# Designing a helical minibinder for a Mesorhizobium TOBE domain protein

The target, a TOBE domain-containing protein from an unclassified Mesorhizobium, possibly a single domain of it: MRQHNRPANVFVAGFIGSPKMNMLPVRVLSAGGEGVAVALPGGSSLVVPVKTGTLTANAELLLGIRPEHIRIADAGQFKGEAVLAERLGGLTILHADIGEKARLVVQTEGTEGTDTTPLHSPIAMQVDPSHCHLFAADGKALAPLGKARAA

The starting design, an 86-residue minibinder: MSEEQKEELRRKMFKVIVRFMFKNRGKIPSQDVFQILMEALQALVEGDRKQLRKTIREARRTLSKKDYRAVLRVIRKLRRLAREMQ

Backbone model:
């Protein structure tokens, strides 16, 4: 039942794609019918629509997000500071510091939000939670809650 | 080493890496350290000494002295796990 874009474990996820998937250590806030809520750097949270199994609060997971699944926006789950932008023709690779010595790599096509984002300025970044991945401490991916309409 | 043994070694090594990442959350450059440790894990599982040396040189170049020493300590633990599996 696996597709190429939904890796079964962190070892596959960590070596597929360029740029590589962002991997953030996160702690579970709650687990319920809508999925797993995790704490993000900067004090916000994110509910990832995955099966909860036997997860409890304070369980330690890795949050995986592909750079192309992050958008610069007026508001979002991540807040930080743009520290590097690399322009490669039709692509921009943005690196943002998001606190806790963590960085988020964002890949955009064309000029989406990047022409107006000066380095060292505050930025917000938005993700669709259904594109996010959670990996357990043994490296296994938590299975999605079914189709993309988990909310 | 069989593919099944490699998978078990990866899981054991990954648990060590995750424990280190959480113990040091907010104190280390998480993305850089995770990438370095995962490259070391893969090099050790494959027995690729050349890649392991390259990974250690990259760690030395990109990390503070304190963080580099901590990462080397983790890599030493991963090497011990690899030897015990054989």
């Amino acid at each position: 039942m696996r597709q190429h874009n939904r890796p079964a474990n962190v070892f596959v996820a960590g070596f597929i794609g360029s740029p590589k998937m962002n991997m953030l250590p996160v702690r579970v806030l709650s687990a319920g019918g809508e999925g797993v809520a995790v704490a993000l750097p900067g004090g916000s949270s994110l509910v990832v629509p995955v099966k909860t199994g036997t997860l409890t609060a304070n369980a330690e997971l890795l949050l995986g997000i592909r750079p192309e699944h992050i958008r610069i926006a007026d508001a979002g789950q991540f807040k930080g500071e743009a520290v590097l932008a690399e322009r490669l023709g039709g692509l921009t690779i943005l690196h943002a510091d998001i606190g806790e010595k963590a960085r988020l790599v964002v890949q955009t096509e064309g000029t989406e939000g990047t022409d107006t984002t000066p380095l060292h300025s505050p930025i917000a970044m938005q993700v669709d939670p259904s594109h996010c991945h959670l990996f357990a401490a043994d490296g296994k991916a938590l299975a999605p809650l079914g189709k993309a309409r988990a909310a | 080493m069989s593919e099944e043994q490699k998978e078990e070694l990866r899981r054991k090594m990954f648990k060590v890496i995750v424990r280190f990442m959480f113990k040091n959350r907010g104190k280390i450059p998480s993305q850089d350290v995770f990438q370095i440790l995962m490259e070391a894990l893969q090099a050790l599982v494959e027995g690729d000494r050349k890649q392991l040396r390259k990974t250690i040189r990259e760690a030395r170049r990109t990390l503070s002295k304190k963080d580099y020493r901590a990462v080397l300590r983790v890599i030493r633990k991963l090497r011990r796990l690899a030897r015990e599996m054989q």

The site has a hydrophobic patch formed by the target's helical Val10, Phe11 and Phe15 and its strand residues Met23, Pro25 and Leu62. Beside it lie the target's Glu60 and two loops, one bearing Glu100 and Lys101, the other Ala137 and Asp138. The binder meets this surface with helix 1, helix 2 and the loop between them.

All structures and binding effects here are inferred by computation, not observed. Each round is built on and compared with the current lead, initially the starting design.

## The connecting loop and helix 1

Round 1 makes the substitution G26S, which is predicted to impair binding severely. In the binder's loop, Gly26 only grazes the target's Glu100 and Lys101, whereas serine rests against Glu100. Binder Ser30 loses its backbone hydrogen bond to target Lys101, and binder Phe14 and Leu41 lose contact with target Val10 and Phe11, respectively. These distant changes suggest that even a small side chain here disturbs how the helices sit.

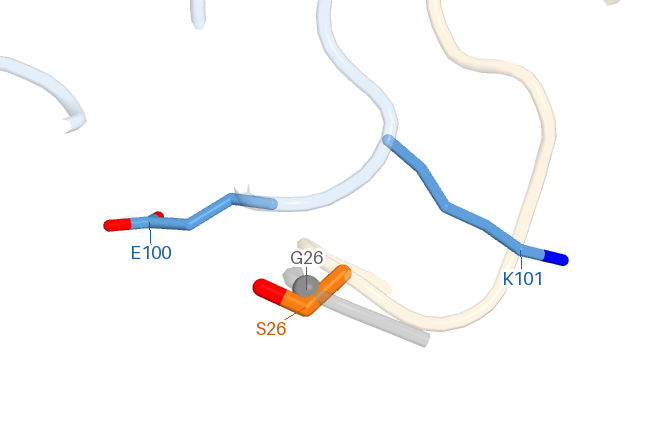
G26S beside target Glu100 and Lys101, with the old side chain in gray, the new one in orange and target residues in blue. Here and below, any dashes link polar atoms that lie close in one sampled model; the description keeps to bonds found in a majority of the models.

Round 2 combines F14V, K15V, R25M and F34T, and predicted binding is greatly impaired. In helix 1, Phe14 spans the target's Val10, Phe11, Leu62 and the loop from Ala137 to Gly139, but valine reaches only Val10. In helix 2, threonine keeps Phe34's contact with target Met23 and gives up Leu62. The binder's Val15 and Met25 still meet target Asp138 and Pro25, respectively. Shrinking two aromatic side chains is the likeliest cause, though their effects cannot be separated.

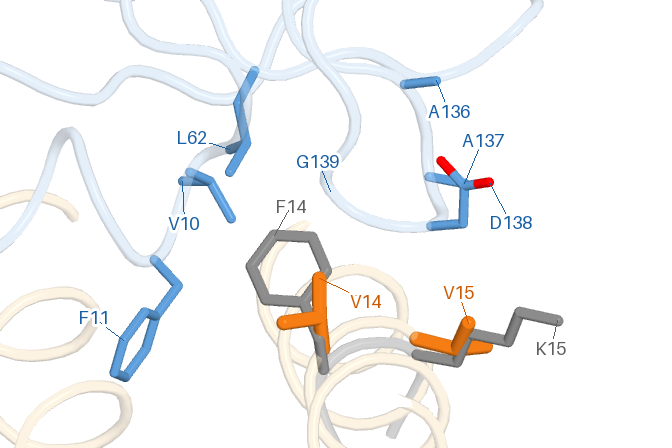
F14V and K15V with target Val10, Phe11, Leu62 and the Ala136 to Gly139 loop.

With K15R, R25P, P29K and E58K in round 3, binding is predicted to stay about the same. Binder Arg15 only brushes target Asp138 and Ala137. Proline at binder position 25 gives up the contact with target Pro25, but also removes a positive charge near target Arg27, which may compensate. Binder Lys29 skims target Lys101 as proline did, and position 58 in helix 3 remains off the interface. Binder Lys27 and Ser30 both lose hydrogen bonds to Lys101, so those bonds appear dispensable. The starting design remains the current lead.

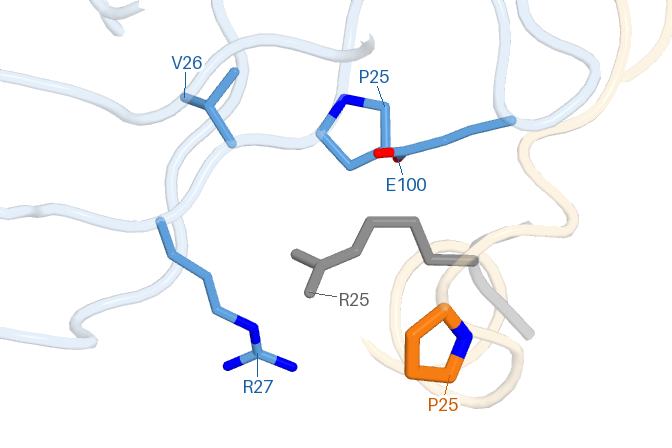
R25P near target Pro25, Val26, Arg27 and Glu100.

Round 4 tries G26R and is predicted to impair binding sharply. The arginine forms a salt bridge with target Glu60, but the binder shifts: its Arg10 leaves target Phe11, and its Phe14 loses target Val10 and Ala137 while gaining Phe135. Since both serine and arginine fare badly, the loop probably needs glycine's small size or backbone freedom.

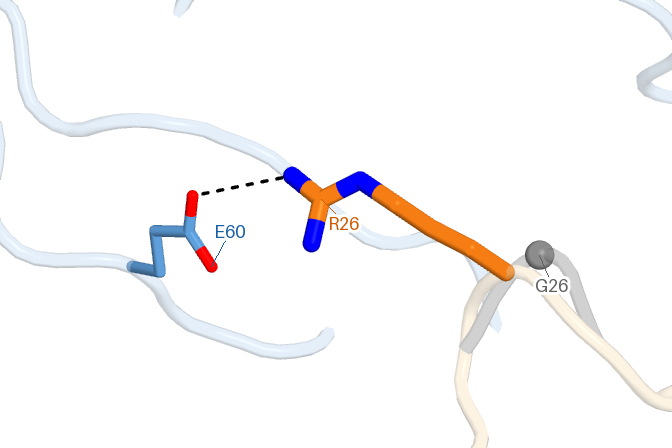
G26R and target Glu60, with the previous binder laid onto the new pose.

## Around the target's Glu60, Leu62 and Pro25

V18H, in round 5, is predicted to improve binding. In helix 1, Val18 touches only target Ala137. Histidine keeps that contact, reaches Glu60 and hydrogen-bonds to its backbone, while binder Gln31 gains a hydrogen bond to the backbone of target Met21. A longer side chain with a polar ring seems to suit a spot where backbone atoms are accessible. This design becomes the current lead.

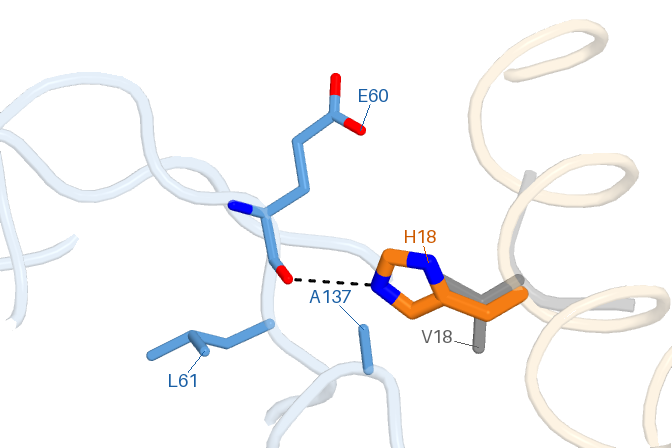
V18H with target Glu60, Leu61 and Ala137.

Round 6 introduces R10M, R11Q, H18Y and F22Y, which together are predicted to impair binding heavily. Binder Tyr18 makes broader contact than histidine, bonding to the backbones of target Glu60 and Leu61. However, binder Tyr22 keeps only target Pro25 and Glu60, losing the Val26 and Leu61 that Phe22 reaches. Target Phe11 also loses cover: binder Met10 hardly meets it, Gln11 lacks Arg11's light touch, and Leu41 moves off it. The gains at one position may come at the expense of nonpolar contact elsewhere.

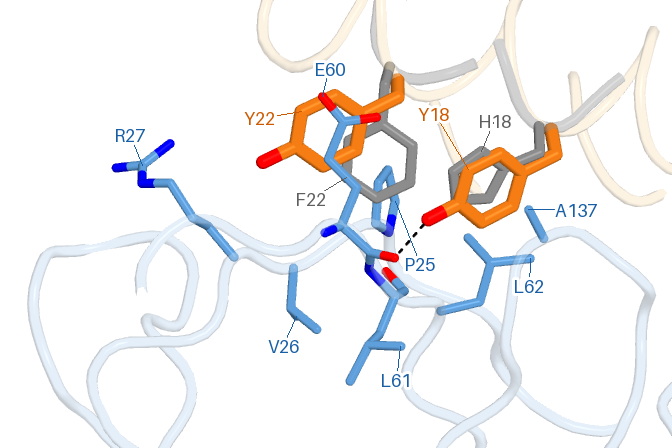
H18Y and F22Y with target Pro25, Val26, Glu60, Leu61, Leu62 and Ala137.

For S30P in round 7, the prediction is essentially unchanged binding. In the current lead, Ser30 only skims target Lys101, while proline lies against target Pro25 and Ala102. Proline is often well accommodated at the start of a helix, as here in helix 2, but the added contact brings no clear benefit and the substitution is not kept.

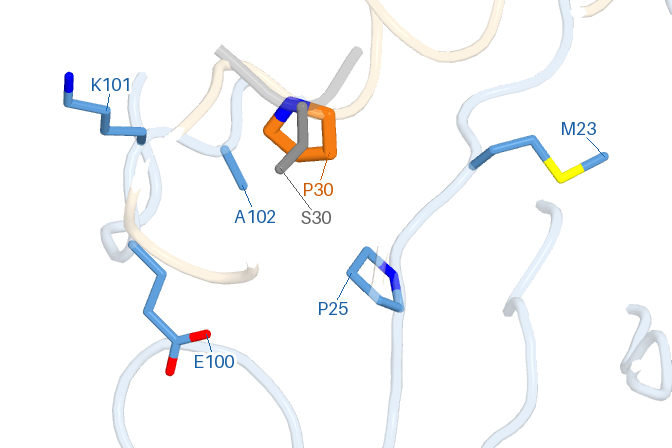
S30P among target Met23, Pro25, Glu100, Lys101 and Ala102.

Round 8 brings F14I, H18T, I28L and Q31K, and binding is predicted to be strongly impaired. Binder Ile14 retains target Val10 and Asp138 but loses Phe11 and Leu62, among others. Binder Thr18 bonds to the backbone of target Ala137 and no longer reaches Glu60. Binder Lys31 touches target Val105 in place of glutamine's hydrogen bonds to the backbones of target Met21 and Met23, while Leu28 stays peripheral in the loop. Several anchors change at once, so none can take sole blame.

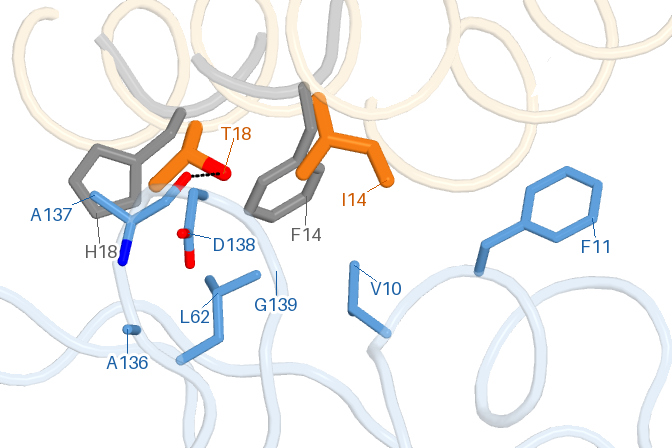
F14I and H18T with target Val10, Phe11, Leu62 and the Ala136 to Gly139 loop.

In round 9, F34I is predicted to impair binding. Binder Phe34 bridges target Met23 and Leu62, but isoleucine, like threonine earlier, reaches only Met23. Binder Met21 picks up contact with Leu62, while binder Lys27 and Gln31 lose hydrogen bonds to target Lys101 and Met21, respectively. Hydrophobic character alone seems insufficient here without the ring's reach.

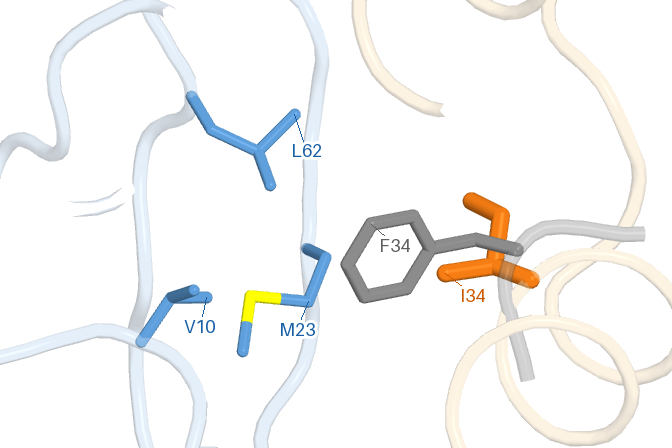
F34I with target Val10, Met23 and Leu62.

Round 10 groups K15R, F22L, R25M and L41M, with a large predicted impairment of binding. Binder Leu22, like tyrosine before it, loses target Val26 and Leu61. Binder Met25 keeps target Pro25 but lacks the salt bridge to Glu100 that Arg25 makes in the current lead, and binder His18 loses its hydrogen bond to target Glu60. The binder's Arg15 and Met41 preserve contact with target Asp138 and Phe11, respectively. The trouble plausibly lies around positions 22 and 25, though neither is isolated.

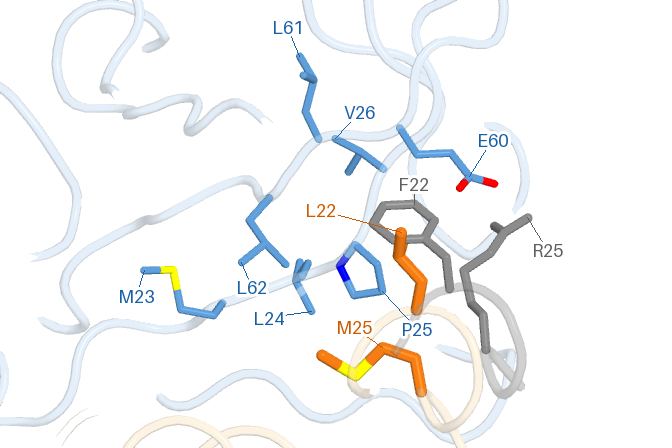
F22L and R25M beside target Met23 to Val26 and Glu60 to Leu62.

## The rim and outer surface

K15R alone, in round 11, is predicted to leave binding much as it is. Either side chain lies against target Asp138 and offers it a positive charge, so this conservative exchange is an unlikely cause of the loss in round 10. The current lead keeps lysine.

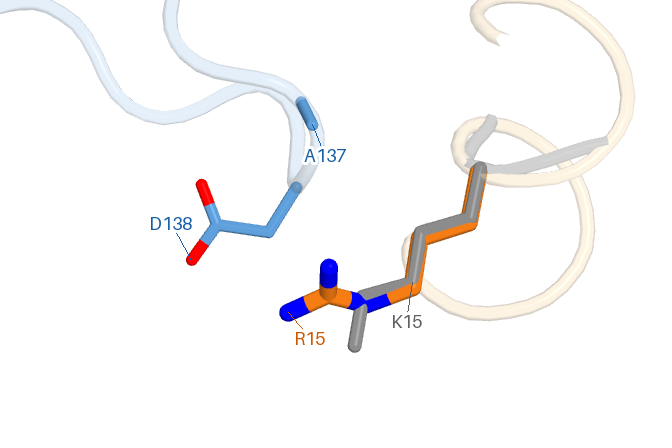
K15R beside target Ala137 and Asp138.

Round 12 tests M21L, and predicted binding holds steady. Met21 in helix 1 has no consistent target contact, and leucine just grazes target Leu62. Binder Gln31 trades its hydrogen bond to the backbone of target Met21 for one to Arg103. These small adjustments offer no net gain, and the substitution is set aside.

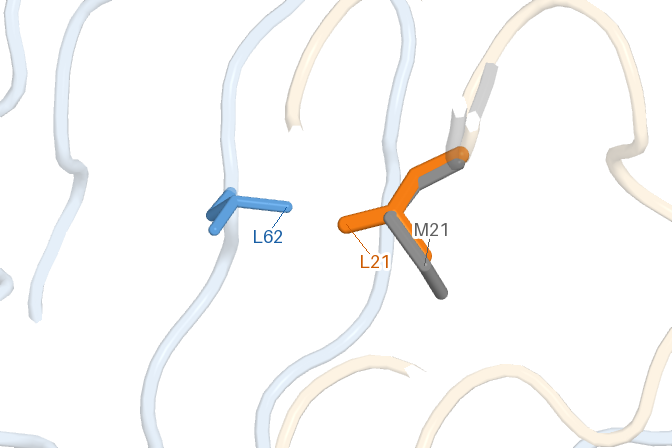
M21L near target Leu62.

R79E, in round 13, has no appreciable predicted effect on binding. This position in helix 4 makes no lasting target contact with either charge, which probably explains the indifference. The current lead stands.

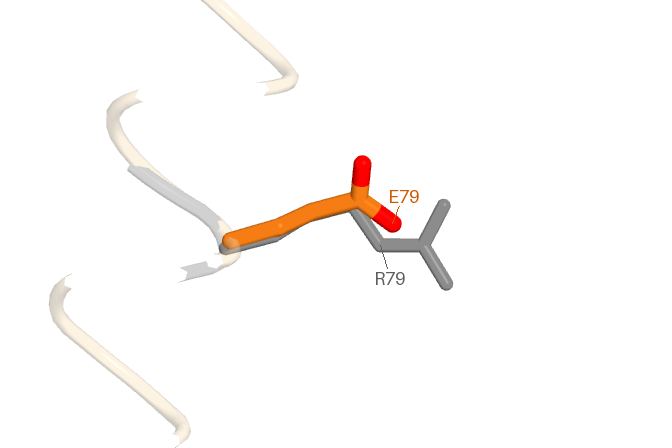
R79E, with no target residue close enough to be drawn.

## Across helices 1 and 2

Round 14 applies F22D, D32T, E39V and L41W, a set predicted to impair binding drastically. The variant cannot be placed reliably on the target, so its contacts are unknown. Aspartate replaces a ring that lay against target Pro25, Val26, Glu60 and Leu61, and might be repelled by Glu60. Tryptophan might crowd target Phe11, which binder Leu41 touched. Binder positions 32 and 39 had no stable target contacts and are less obvious suspects.

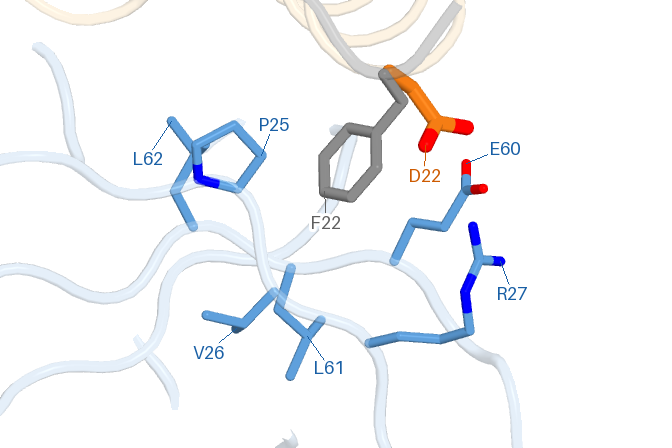
F22D laid onto the earlier design's pose, with target Pro25 to Arg27 and Glu60 to Leu62.

Together, K15R, M21L, S30P and Q35D in round 15 are predicted to improve binding. Binder Arg15 stays against target Asp138, Leu21 brushes target Leu62, and Pro30 nestles against target Pro25, Lys101 and Ala102. Binder Met38 gains target Val10, while binder Arg25 leaves Pro25. In helix 2, Asp35 touches target Lys20 less than glutamine did, although its negative charge could still attract the lysine. The first three substitutions are each neutral alone and Q35D is untested alone, so the gain could come from aspartate or from the combination. All four enter the current lead.

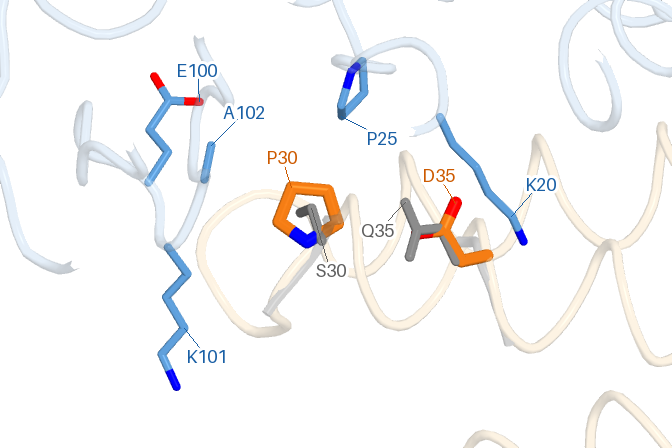
S30P and Q35D with target Lys20, Pro25, Glu100, Lys101 and Ala102.

Round 16 makes H18F, F22M, R25M and P30S, and binding is predicted to remain comparable. Binder Phe18 exchanges histidine's hydrogen bond for broad contact with target Glu60, Leu61, Leu62, Ala136 and Ala137. Binder Met22 loses target Val26 but keeps Leu61 and adds Leu62. Binder Met25 covers target Pro25, Val26 and Arg27, shedding both the Glu100 salt bridge and the repulsion from Arg27, while binder Ser30 retains only Pro25. Wider nonpolar contact appears to offset the lost polar interactions, and the current lead is unchanged.

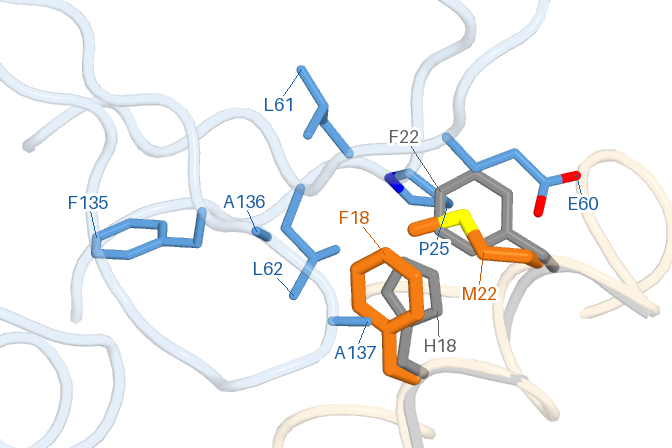
F22M and H18F with target Pro25, Glu60 to Leu62 and Phe135 to Ala137.

## The resulting interface

The best design is that of round 15, carrying K15R, V18H, M21L, S30P and Q35D: MSEEQKEELRRKMFRVIHRFLFKNRGKIPPQDVFDILMEALQALVEGDRKQLRKTIREARRTLSKKDYRAVLRVIRKLRRLAREMQ

Its modelled interface is confident, and it is predicted to bind far better than the starting design.

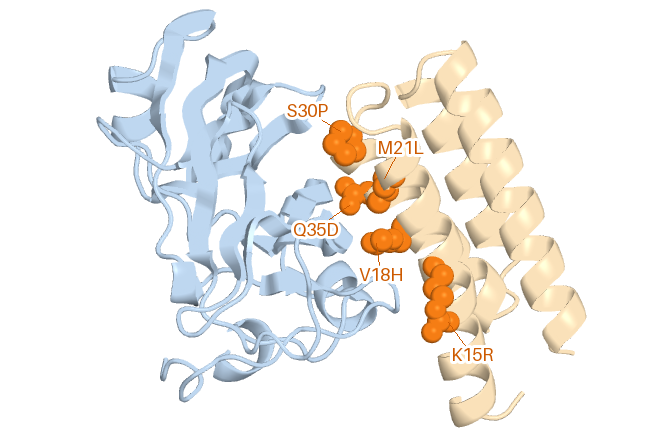
The final complex, with the target pale blue, the binder pale orange and side chains that differ from the start as orange spheres.

The predictions favor large hydrophobic side chains over the target's Val10, Phe11, Met23 and Leu62. Binder Phe14 and Phe34 are central, with Arg10, Met38 and Leu41 around target Phe11 and Gln42 against target Phe15. The evidence for a ring is direct at binder position 34 and comes from combined substitutions at 14.

Toward the target's Glu60, the predictions favor histidine over valine at binder position 18, and a nonpolar side chain at 22 that reaches target Leu61. Phenylalanine serves at 22, and Phe18 with Met22 is tolerated within one combination. Binder Gln31 supplies hydrogen bonds to the target's backbone near Met23. At the rim, binder position 15 accepts lysine or arginine and position 25 tolerates variety, while Pro30 and Asp35 are favored as part of a set with Arg15 and Leu21.

The predictions argue against replacing binder Gly26, putting shorter branched residues at 14 or 34, or accepting a new salt bridge or hydrogen bond that comes with poorer coverage of the hydrophobic patch.